Substitutions in a helical minibinder against a bacterial PIN domain-containing protein

The starting design is a 70-residue minibinder with three helices, and modelling finds no reliable placement for it on its target, a bacterial PIN domain-containing protein. All structures and binding effects described here are computed from models of the complex, not measured.

Target sequence: MTDRIFFDTNTVVYLFDSSEKEKHFRINELLSEYIGKISVCISSQVINEFISITTGRIKNPIRFEKQKEILKFLKIIFIISPLTVDTSLTAVDLKQKYRFSYWDSLILASALENACSLIYSEDMQHNQIIEGKLRIINPFNKTVSIFRTDQ

Starting binder: NKIILKLLMFAQSIAAERGEENGDPEEFKELKEEFEYAKKKEEQNDDKKFSKFLKKLLEIVIKFLDLIID

Predicted complex (target, then binder):
Amino acid sequence: MTDRIFFDTNTVVYLFDSSEKEKHFRINELLSEYIGKISVCISSQVINEFISITTGRIKNPIRFEKQKEILKFLKIIFIISPLTVDTSLTAVDLKQKYRFSYWDSLILASALENACSLIYSEDMQHNQIIEGKLRIINPFNKTVSIFRTDQ
Amino acid sequence: NKIILKLLMFAQSIAAERGEENGDPEEFKELKEEFEYAKKKEEQNDDKKFSKFLKKLLEIVIKFLDLIID
């Protein structure tokens, strides 16, 4: 019914992390299946975390000067939603209910606000369903044929 | 289809800035031809061919972004 999915920060980072070839190709494969068919969402939190991680924390850091062109690329392929106080209010509720970190709860809150049915995240619990609406999928789980959403 | 066209135009602009007069990289030229062919056939056509094209286009754009910097 709704055709919206969400990418967690690390999923976006793998598009550009040359040290993680297999994960890079997997995310590129997923994105190529969705572009033009299903809306792929991220939030301004994902953008800010992306910049912090890719300039300093990955094995092959991306020079800060590249970020403007990368952001232009991200604006083409993703729906990018801002965070509001209402997003944070939802995140507080999710943290209390599900025991995620606040920052993960904020990611989930944005996905719910965008009416996403699926969020791709390596770090959250695979197959967990949030609020009966949003399923967490690890895109690198070896049971790949089970996590497909086209049934 | 707008996203795909925007990506192709973005890739062309980056390729031009990087190499300006060297022409398109061989991969980009082939991909551009594949896109034009697939675009003409898209009405009656097969999702697997478009997914393969999109994957290739995304890889080329990301490769160009990595190389655009000096």
């Amino acid at each position: 019914m709704t055709d919206r999915i969400f990418f967690d920060t690390n999923t976006v980072v793998y598009l550009f992390d040359s040290s993680e070839k297999e994960k890079h190709f997997r995310i590129n494969e997923l994105l190529s299946e969705y572009i033009g068919k299903i809306s792929v969402c991220i939030s301004s939190q994902v953008i800010n975390e992306f910049i912090s991680i890719t300039t300093g924390r990955i094995k092959n850091p991306i020079r800060f000067e590249k970020q403007k062109e990368i952001l232009k690329f991200l604006k083409i392929i993703f729906i990018i939603s801002p965070l509001t106080v209402d997003t944070s209010l939802t995140a507080v509720d999710l943290k209390q209910k599900y025991r995620f970190s606040y920052w993960d709860s904020l990611i989930l809150a944005s996905a719910l606000e965008n009416a996403c049915s699926l969020i791709y995240s390596e770090d959250m619990q695979h197959n967990q369903i949030i609020e009966g609406k949003l399923r967490i999928i690890n895109p690198f789980n070896k049971t790949v044929s089970i996590f497909r959403t086209d049934q | 289809n707008k996203i795909i066209l925007k990506l192709l135009m973005f890739a062309q602009s980056i390729a031009a800035e990087r190499g300006e007069e060297n022409g398109d990289p061989e991969e980009f030229k082939e991909l551009k031809e594949e896109f034009e062919y697939a675009k003409k056939k898209e009405e009656q056509n097969d999702d697997k061919k478009f997914s393969k094209f999109l994957k290739k286009l995304l890889e080329i754009v990301i490769k160009f972004l990595d190389l655009i910097i000096d």

Each variant is made from, and compared with, the current lead, meaning the best design up to that point. Substitutions always refer to the binder.

1. After F10->I/L58->Q/I68->V/D70->T, the binder is predicted to lose affinity relative to the starting design. Hydrophobic side chains shrink in helices 1 and 3, a helix 3 leucine turns polar, and the last residue loses its acidic side chain. Neither design can be placed reliably, so contacts cannot explain the loss.

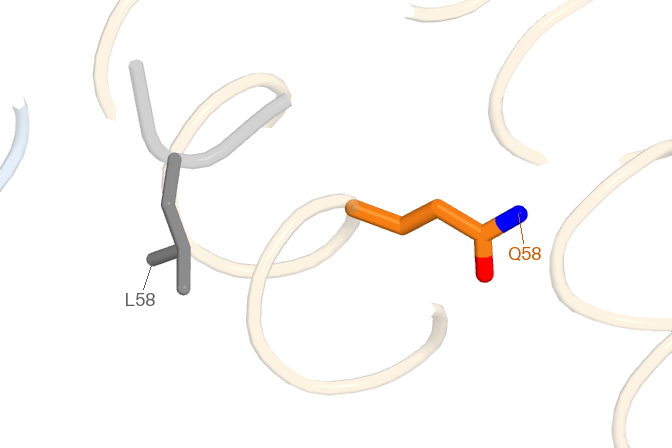
L58->Q, with the old side chain in gray overlaid on the new in orange; target residues, blue in other close-ups, are too distant to appear. Only one of the repeated predictions is pictured each time, with dashes for its possible hydrogen bonds; the text follows the consensus of the predictions, so the two can differ.

2. For this binder, D70->E is expected to be binding-neutral. The terminal side chain gains one methylene and keeps its charge. The placement remains uncertain, and the starting design stays the current lead.

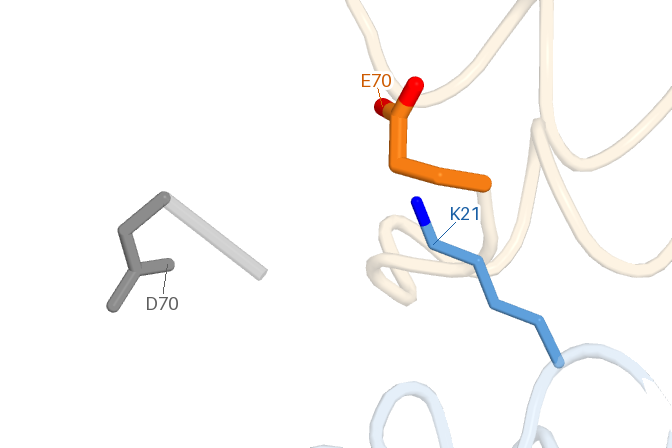
Overlay of D70->E, with target K21.

3. Predicted binding strength for the L7->F/F10->Y/I62->G/L67->F variant is lower than for the current lead. Two leucines become aromatic, position 10 gains a hydroxyl, and helix 3 receives a glycine. Glycine generally destabilizes helices, but without a dependable complex the cause stays open.

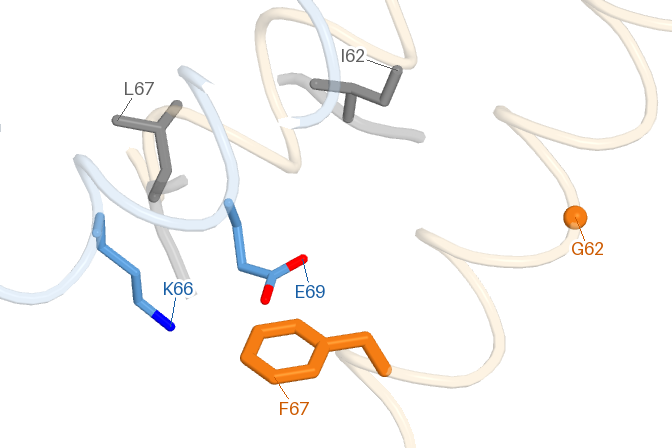
Overlay of I62->G and L67->F, with target K66 and E69.

4. After A11->L, the binder shows a computed gain in affinity, and this variant becomes the current lead. It now takes a definite position, with helices 1 and 3 against a largely helical target surface that includes I35, F73 and I76. Binder L11 itself makes no consistent contact with the target. Its effect may be indirect, perhaps through better packing of helix 1 within the binder.

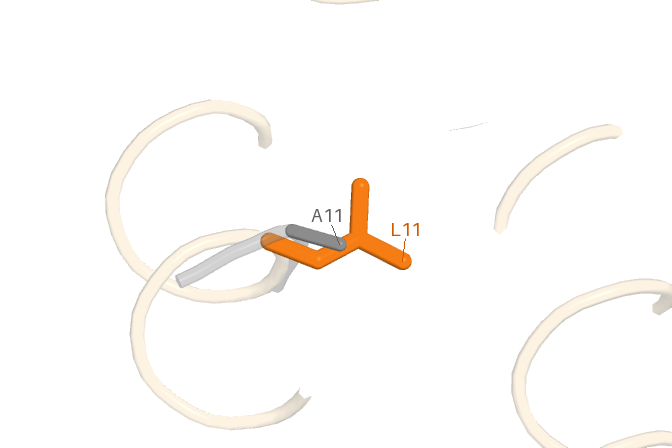
A11->L, with no target residue near enough to be drawn.

5. In the model, F10->W/I62->L/L65->K/D70->E neither helps nor hinders binding, and it is not retained. The binder shifts. Its W10 keeps target F73 and I76 but trades packing on K72 for a hydrogen bond to the E69 backbone, while binder residue 62 moves from target F73 to N28. Binder K65 leaves target E69, lies against F16 and F73, and hydrogen-bonds to N28 and the L15 backbone. These gains may be offset by packing lost at binder L7 and L54.

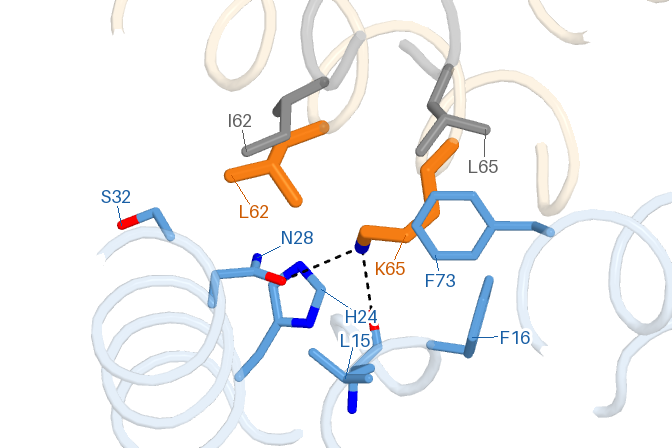
Overlay of L65->K and I62->L, with target L15, F16, N28 and F73.

6. Modelled binding for the F10->M/K55->D/L58->M variant is far weaker than for the current lead. Beforehand, binder F10 rests on target K72, F73 and I76, binder K55 on target F25 and S32, and binder L58 on target L31, S32, I35 and F73. With both contacting helices altered, no reliable placement survives, and no single substitution can be blamed.

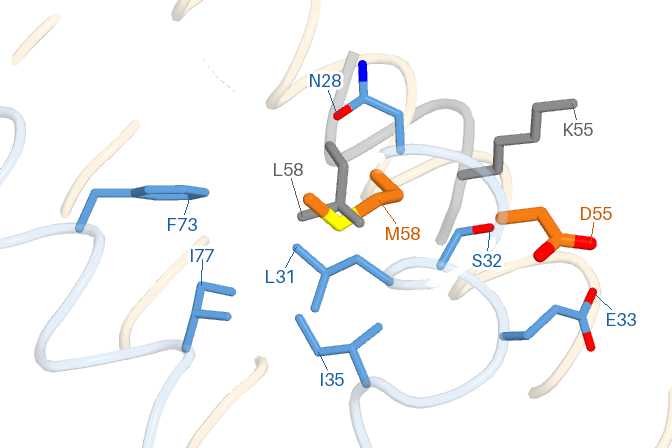
L58->M and K55->D, with target L31, S32, E33, I35 and F73.

7. After F10->R, the binder is predicted to suffer a large loss of affinity. This one substitution removes the ring lying against target K72, F73 and I76 and leaves the complex undefined. A positive side chain probably suits neither the two hydrophobic residues nor the neighbouring lysine.

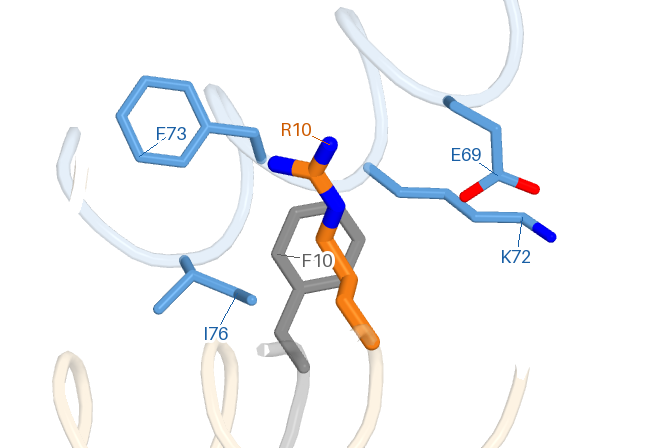
Overlay of F10->R, with target E69, K72, F73 and I76.

8. For this binder, K6->L/F10->R/K55->N/L58->I is expected to hinder binding severely. All four original residues touch the target, with binder K6 resting on target I76, whereas the variant has no settled position. Arginine at position 10 could account for the loss alone, so little can be inferred about the other three substitutions.

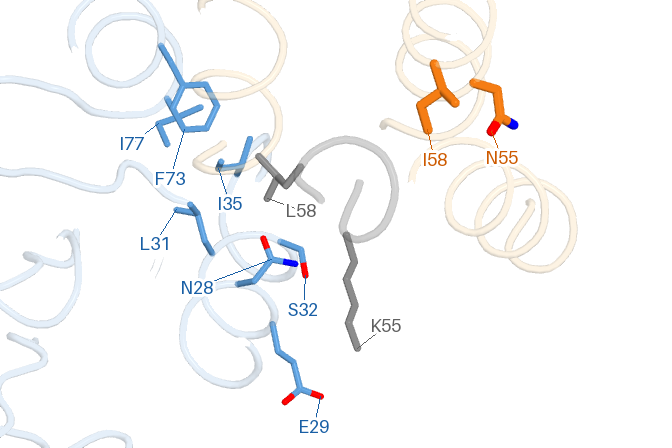
Overlay of L58->I and K55->N, with target L31, S32, I35 and F73.

9. Computed binding strength for the I3->H/K6->M/L7->Y variant falls far below that of the current lead. Along helix 1, I3 originally meets target I35, K6 meets target I76, and L7 covers target F73, I76 and I77. The variant cannot be placed with confidence. Rings bearing polar groups at positions 3 and 7 may fit this nonpolar surface poorly.

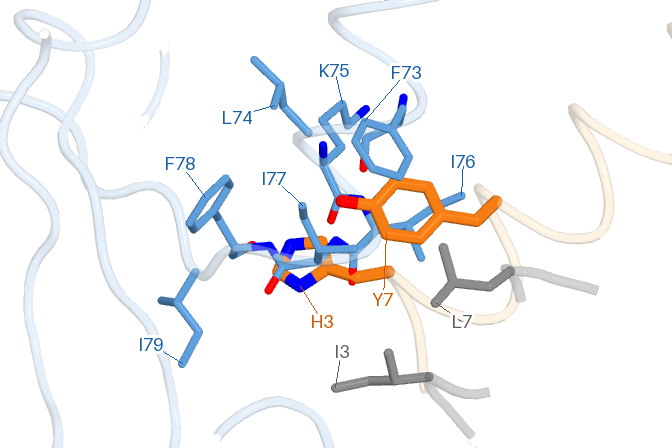
Overlay of L7->Y and I3->H, with target F73, I76 and I77.

10. After I69->M, the binder shows predicted parity with the current lead, and isoleucine is kept. Both side chains lie against target K66, suggesting that this site near the end of helix 3 accepts either a branched or a linear hydrophobic group.

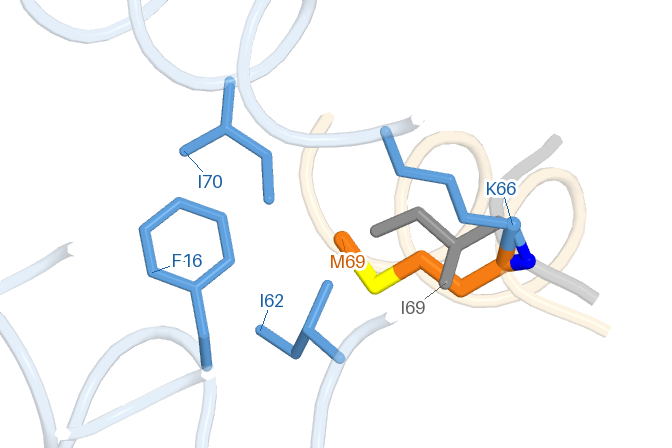
I69->M, with target F16, I62, K66 and I70.

11. The combination L7->M/S51->L/E59->K/I68->L greatly hinders modelled binding. It replaces the leucine on target F73, I76 and I77, enlarges a serine that grazes target S32, E33 and K37, and reverses the charge of a glutamate hydrogen-bonded to target N28. Binder I68 has no regular partner to lose. The variant lacks a credible placement, and the contributions cannot be separated.

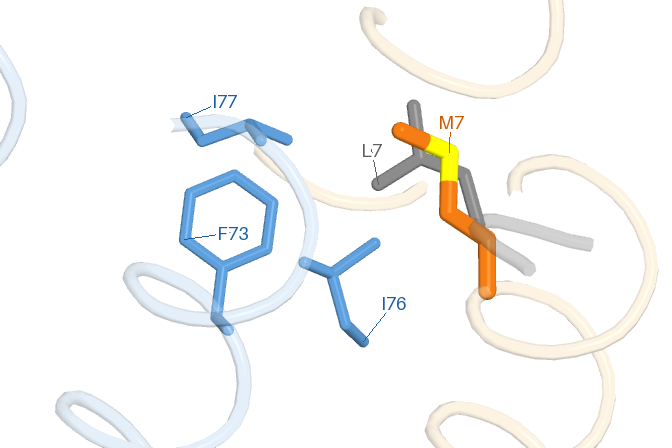
L7->M, with target F73, I76 and I77.

12. Predicted binding strength for the D70->Q variant is higher, and it becomes the current lead. Neither terminal residue holds a contact with the target. Elsewhere, binder K55 gains a salt bridge to target E33, while binder L7, L54 and L65 lose packing on target I77, S32 and E69, respectively. Removing a negative charge may help indirectly, but the contacts offer no clear explanation.

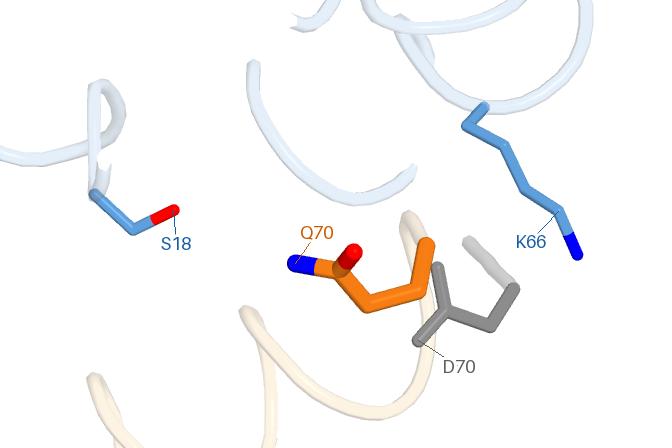
D70->Q, with target S18 and K66.

13. After R18->I/D66->T/I68->L, the binder is expected to gain affinity, and all three substitutions are carried forward. Binder I68 makes a backbone hydrogen bond to target K66, whereas L68 packs against target E69. Binder positions 18 and 66 shed their charges with no lasting target contact before or after. The new packing is a plausible contributor, although it is not tested alone.

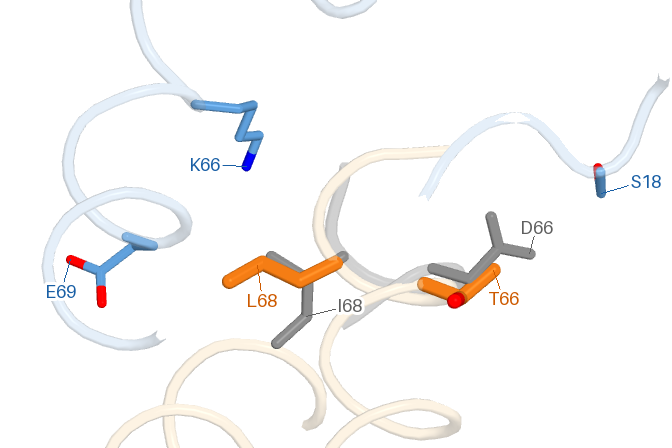
I68->L and D66->T, with target S18, K66 and E69.

14. For this binder, L7->M/F10->E/E21->K/A38->L is computed to hinder binding strongly. Residue 7 leaves target F73 and I76 for I35, and residue 10 keeps only target I76, losing E69, K72 and F73. Residue 21 switches its salt bridge from target K66 to E69, while residue 38 in helix 2 stays out of the interface. Binder L11 and I14 now reach target F73, but apparently cannot make up for the displaced leucine and phenylalanine.

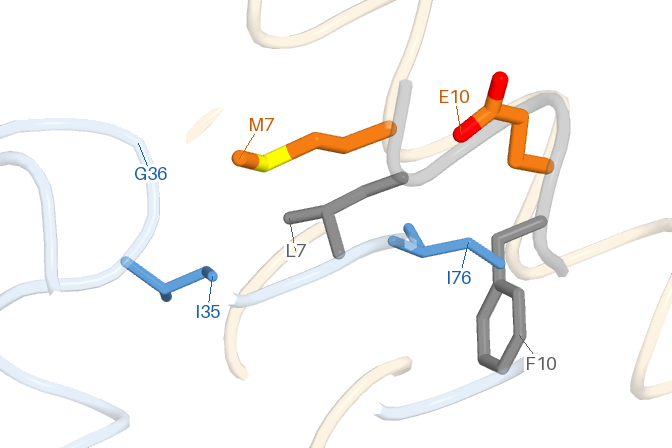
Overlay of L7->M and F10->E, with target I35, G36 and I76.

15. Binding for the L58->Q/L65->I/L68->A variant is predicted to be much weaker than for the current lead. Binder Q58 retains only target S32, giving up L31, I35 and F73. As the binder shifts, its residue 65 exchanges target E69 and I70 for L15, and its residue 68 moves from target E69 to I70. A polar amide at a largely hydrophobic site is a likely liability, though the other substitutions may add to it.

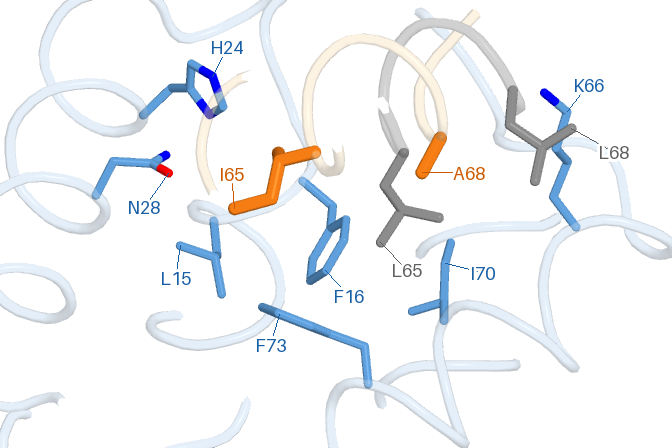
L65->I and L68->A, with target L15, F16, I70 and F73.

16. After F10->M/S51->T/L68->A, the binder shows a modelled loss of affinity. Its M10 still covers target K72, F73 and I76, and its T51 gains packing on target S32 and E33. However, binder positions 10 and 68 both release target E69, the binder shifts, and the salt bridge from its K55 to target E33 disappears. Methionine seems to preserve much of the ring's coverage, so the loss may be shared among these changes.

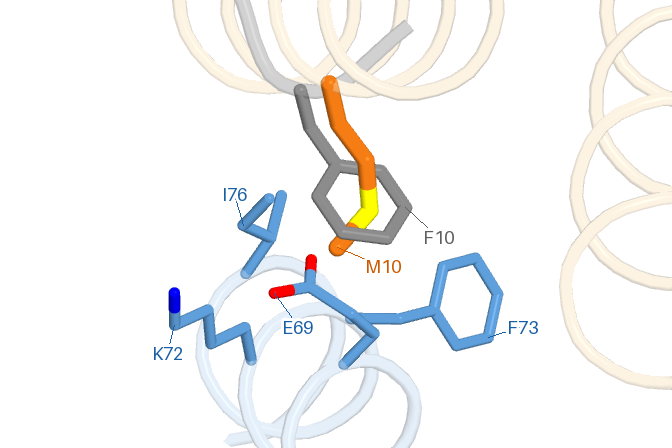
F10->M, with target E69, K72, F73 and I76.

17. The set I14->W/E17->R/S51->L/L58->F is predicted to hinder binding greatly. Binder R17 turns a like-charge approach to target E69 into a salt bridge, and binder L51 gains target G36 and K37, while W14, like the isoleucine before it, only brushes target E69. Binder F58 keeps target L31, S32 and F73 and exchanges I35 for I77. These mostly favorable-looking contacts do not explain the loss, although the rigid new rings may be hard to accommodate.

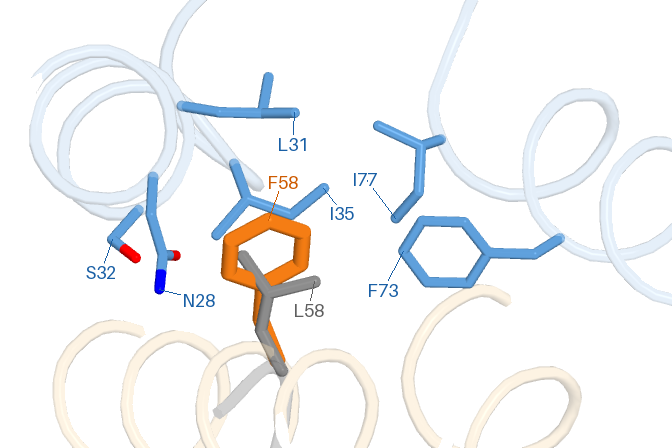
L58->F, with target L31, S32, I35, F73 and I77.

18. Expected binding strength for the E21->W/K55->W/I62->Y/L65->W variant is far lower than for the current lead. Binder E21 and K55 give up the charges that pair with target K66 and E33. Large rings also replace binder I62, which touches target F73, and binder L65, which sits among target F16, E69, I70 and F73. No trustworthy placement remains, possibly because helix 3 is too bulky to seat.

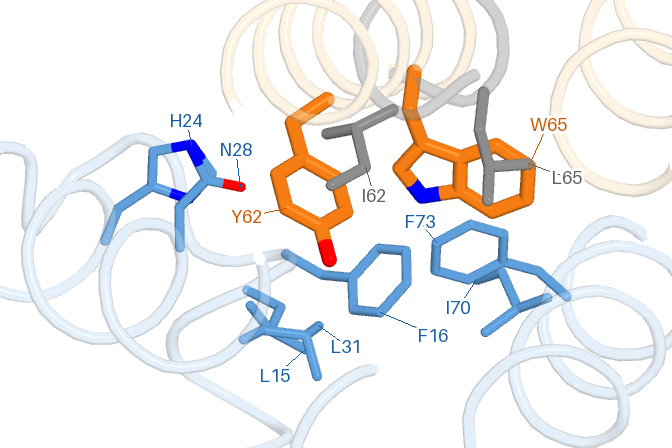
L65->W and I62->Y, with target F16, N28, I70 and F73.

19. After E17->Q/P25->K/K55->G/L58->M, the binder is predicted to show a large gain in affinity, and all four substitutions are kept. Binder M58 holds target L31, S32, I35 and F73 and also reaches I77, while binder Q17 removes a negative charge near target E69. Binder G55 forfeits the salt bridge to target E33 and only skims S32 and I35, but binder E59 gains a hydrogen bond to target S32. The binder's loop residue 25 has no stable target contact in either form. Flexible methionine beside a small glycine may let helix 3 fit more closely. Because L58->M also occurs in the much poorer variant 6, any benefit may depend on its companions.

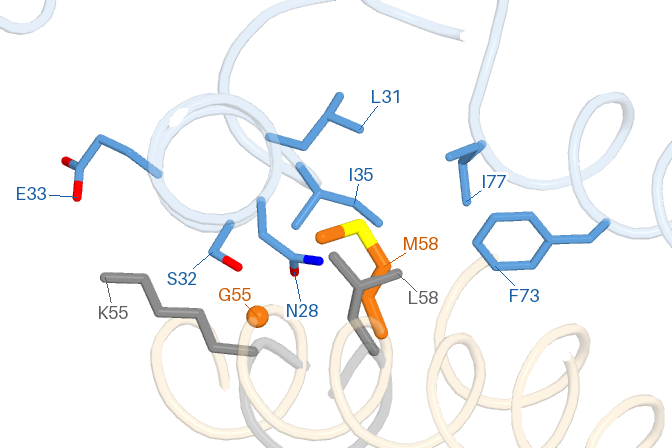
L58->M and K55->G, with target L31, S32, E33, I35, F73 and I77.

Variant 19 is the best design overall, with a confidently modelled interface and far better predicted binding than the start. It carries A11->L/E17->Q/R18->I/P25->K/K55->G/L58->M/D66->T/I68->L/D70->Q.

Final binder: NKIILKLLMFLQSIAAQIGEENGDKEEFKELKEEFEYAKKKEEQNDDKKFSKFLGKLMEIVIKFLTLLIQ

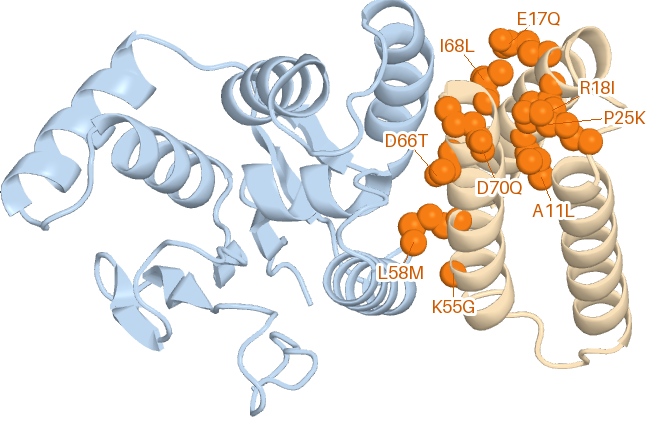
The final complex, with the target in pale blue, the binder in pale orange and the side chains that differ from the start as orange spheres.

The predictions favor a binder that lays two hydrophobic helical faces around target F73. On helix 1, aliphatic I3 meets target I35, L7 covers target F73, I76 and I77, and aromatic F10 lies against target K72, F73 and I76, flanked by binder K6. On helix 3, a flexible nonpolar residue at position 58 spans target L31, I35, F73 and I77. Binder V61, I62 and L65 close around target F73, and binder L54 adds to the cover of target I35. At the helix end, binder L68 meets target K66 and E69, and binder I69 meets target I62, K66 and I70.

Around this core, the models favor leucine at binder position 11 and glutamine at 70, each beneficial alone without a steady target contact. Neutral Q17 and small G55, accompanied by the hydrogen bond from binder E59 to target S32, are supported only in combination. The clearest thing to avoid is charge at binder position 10, especially arginine. Combined substitutions also argue against replacing binder L7, placing glutamine or phenylalanine at 58, and crowding 62 and 65 with large rings. New salt bridges to target E69 do not rescue predicted affinity in variants that also disturb these hydrophobic positions.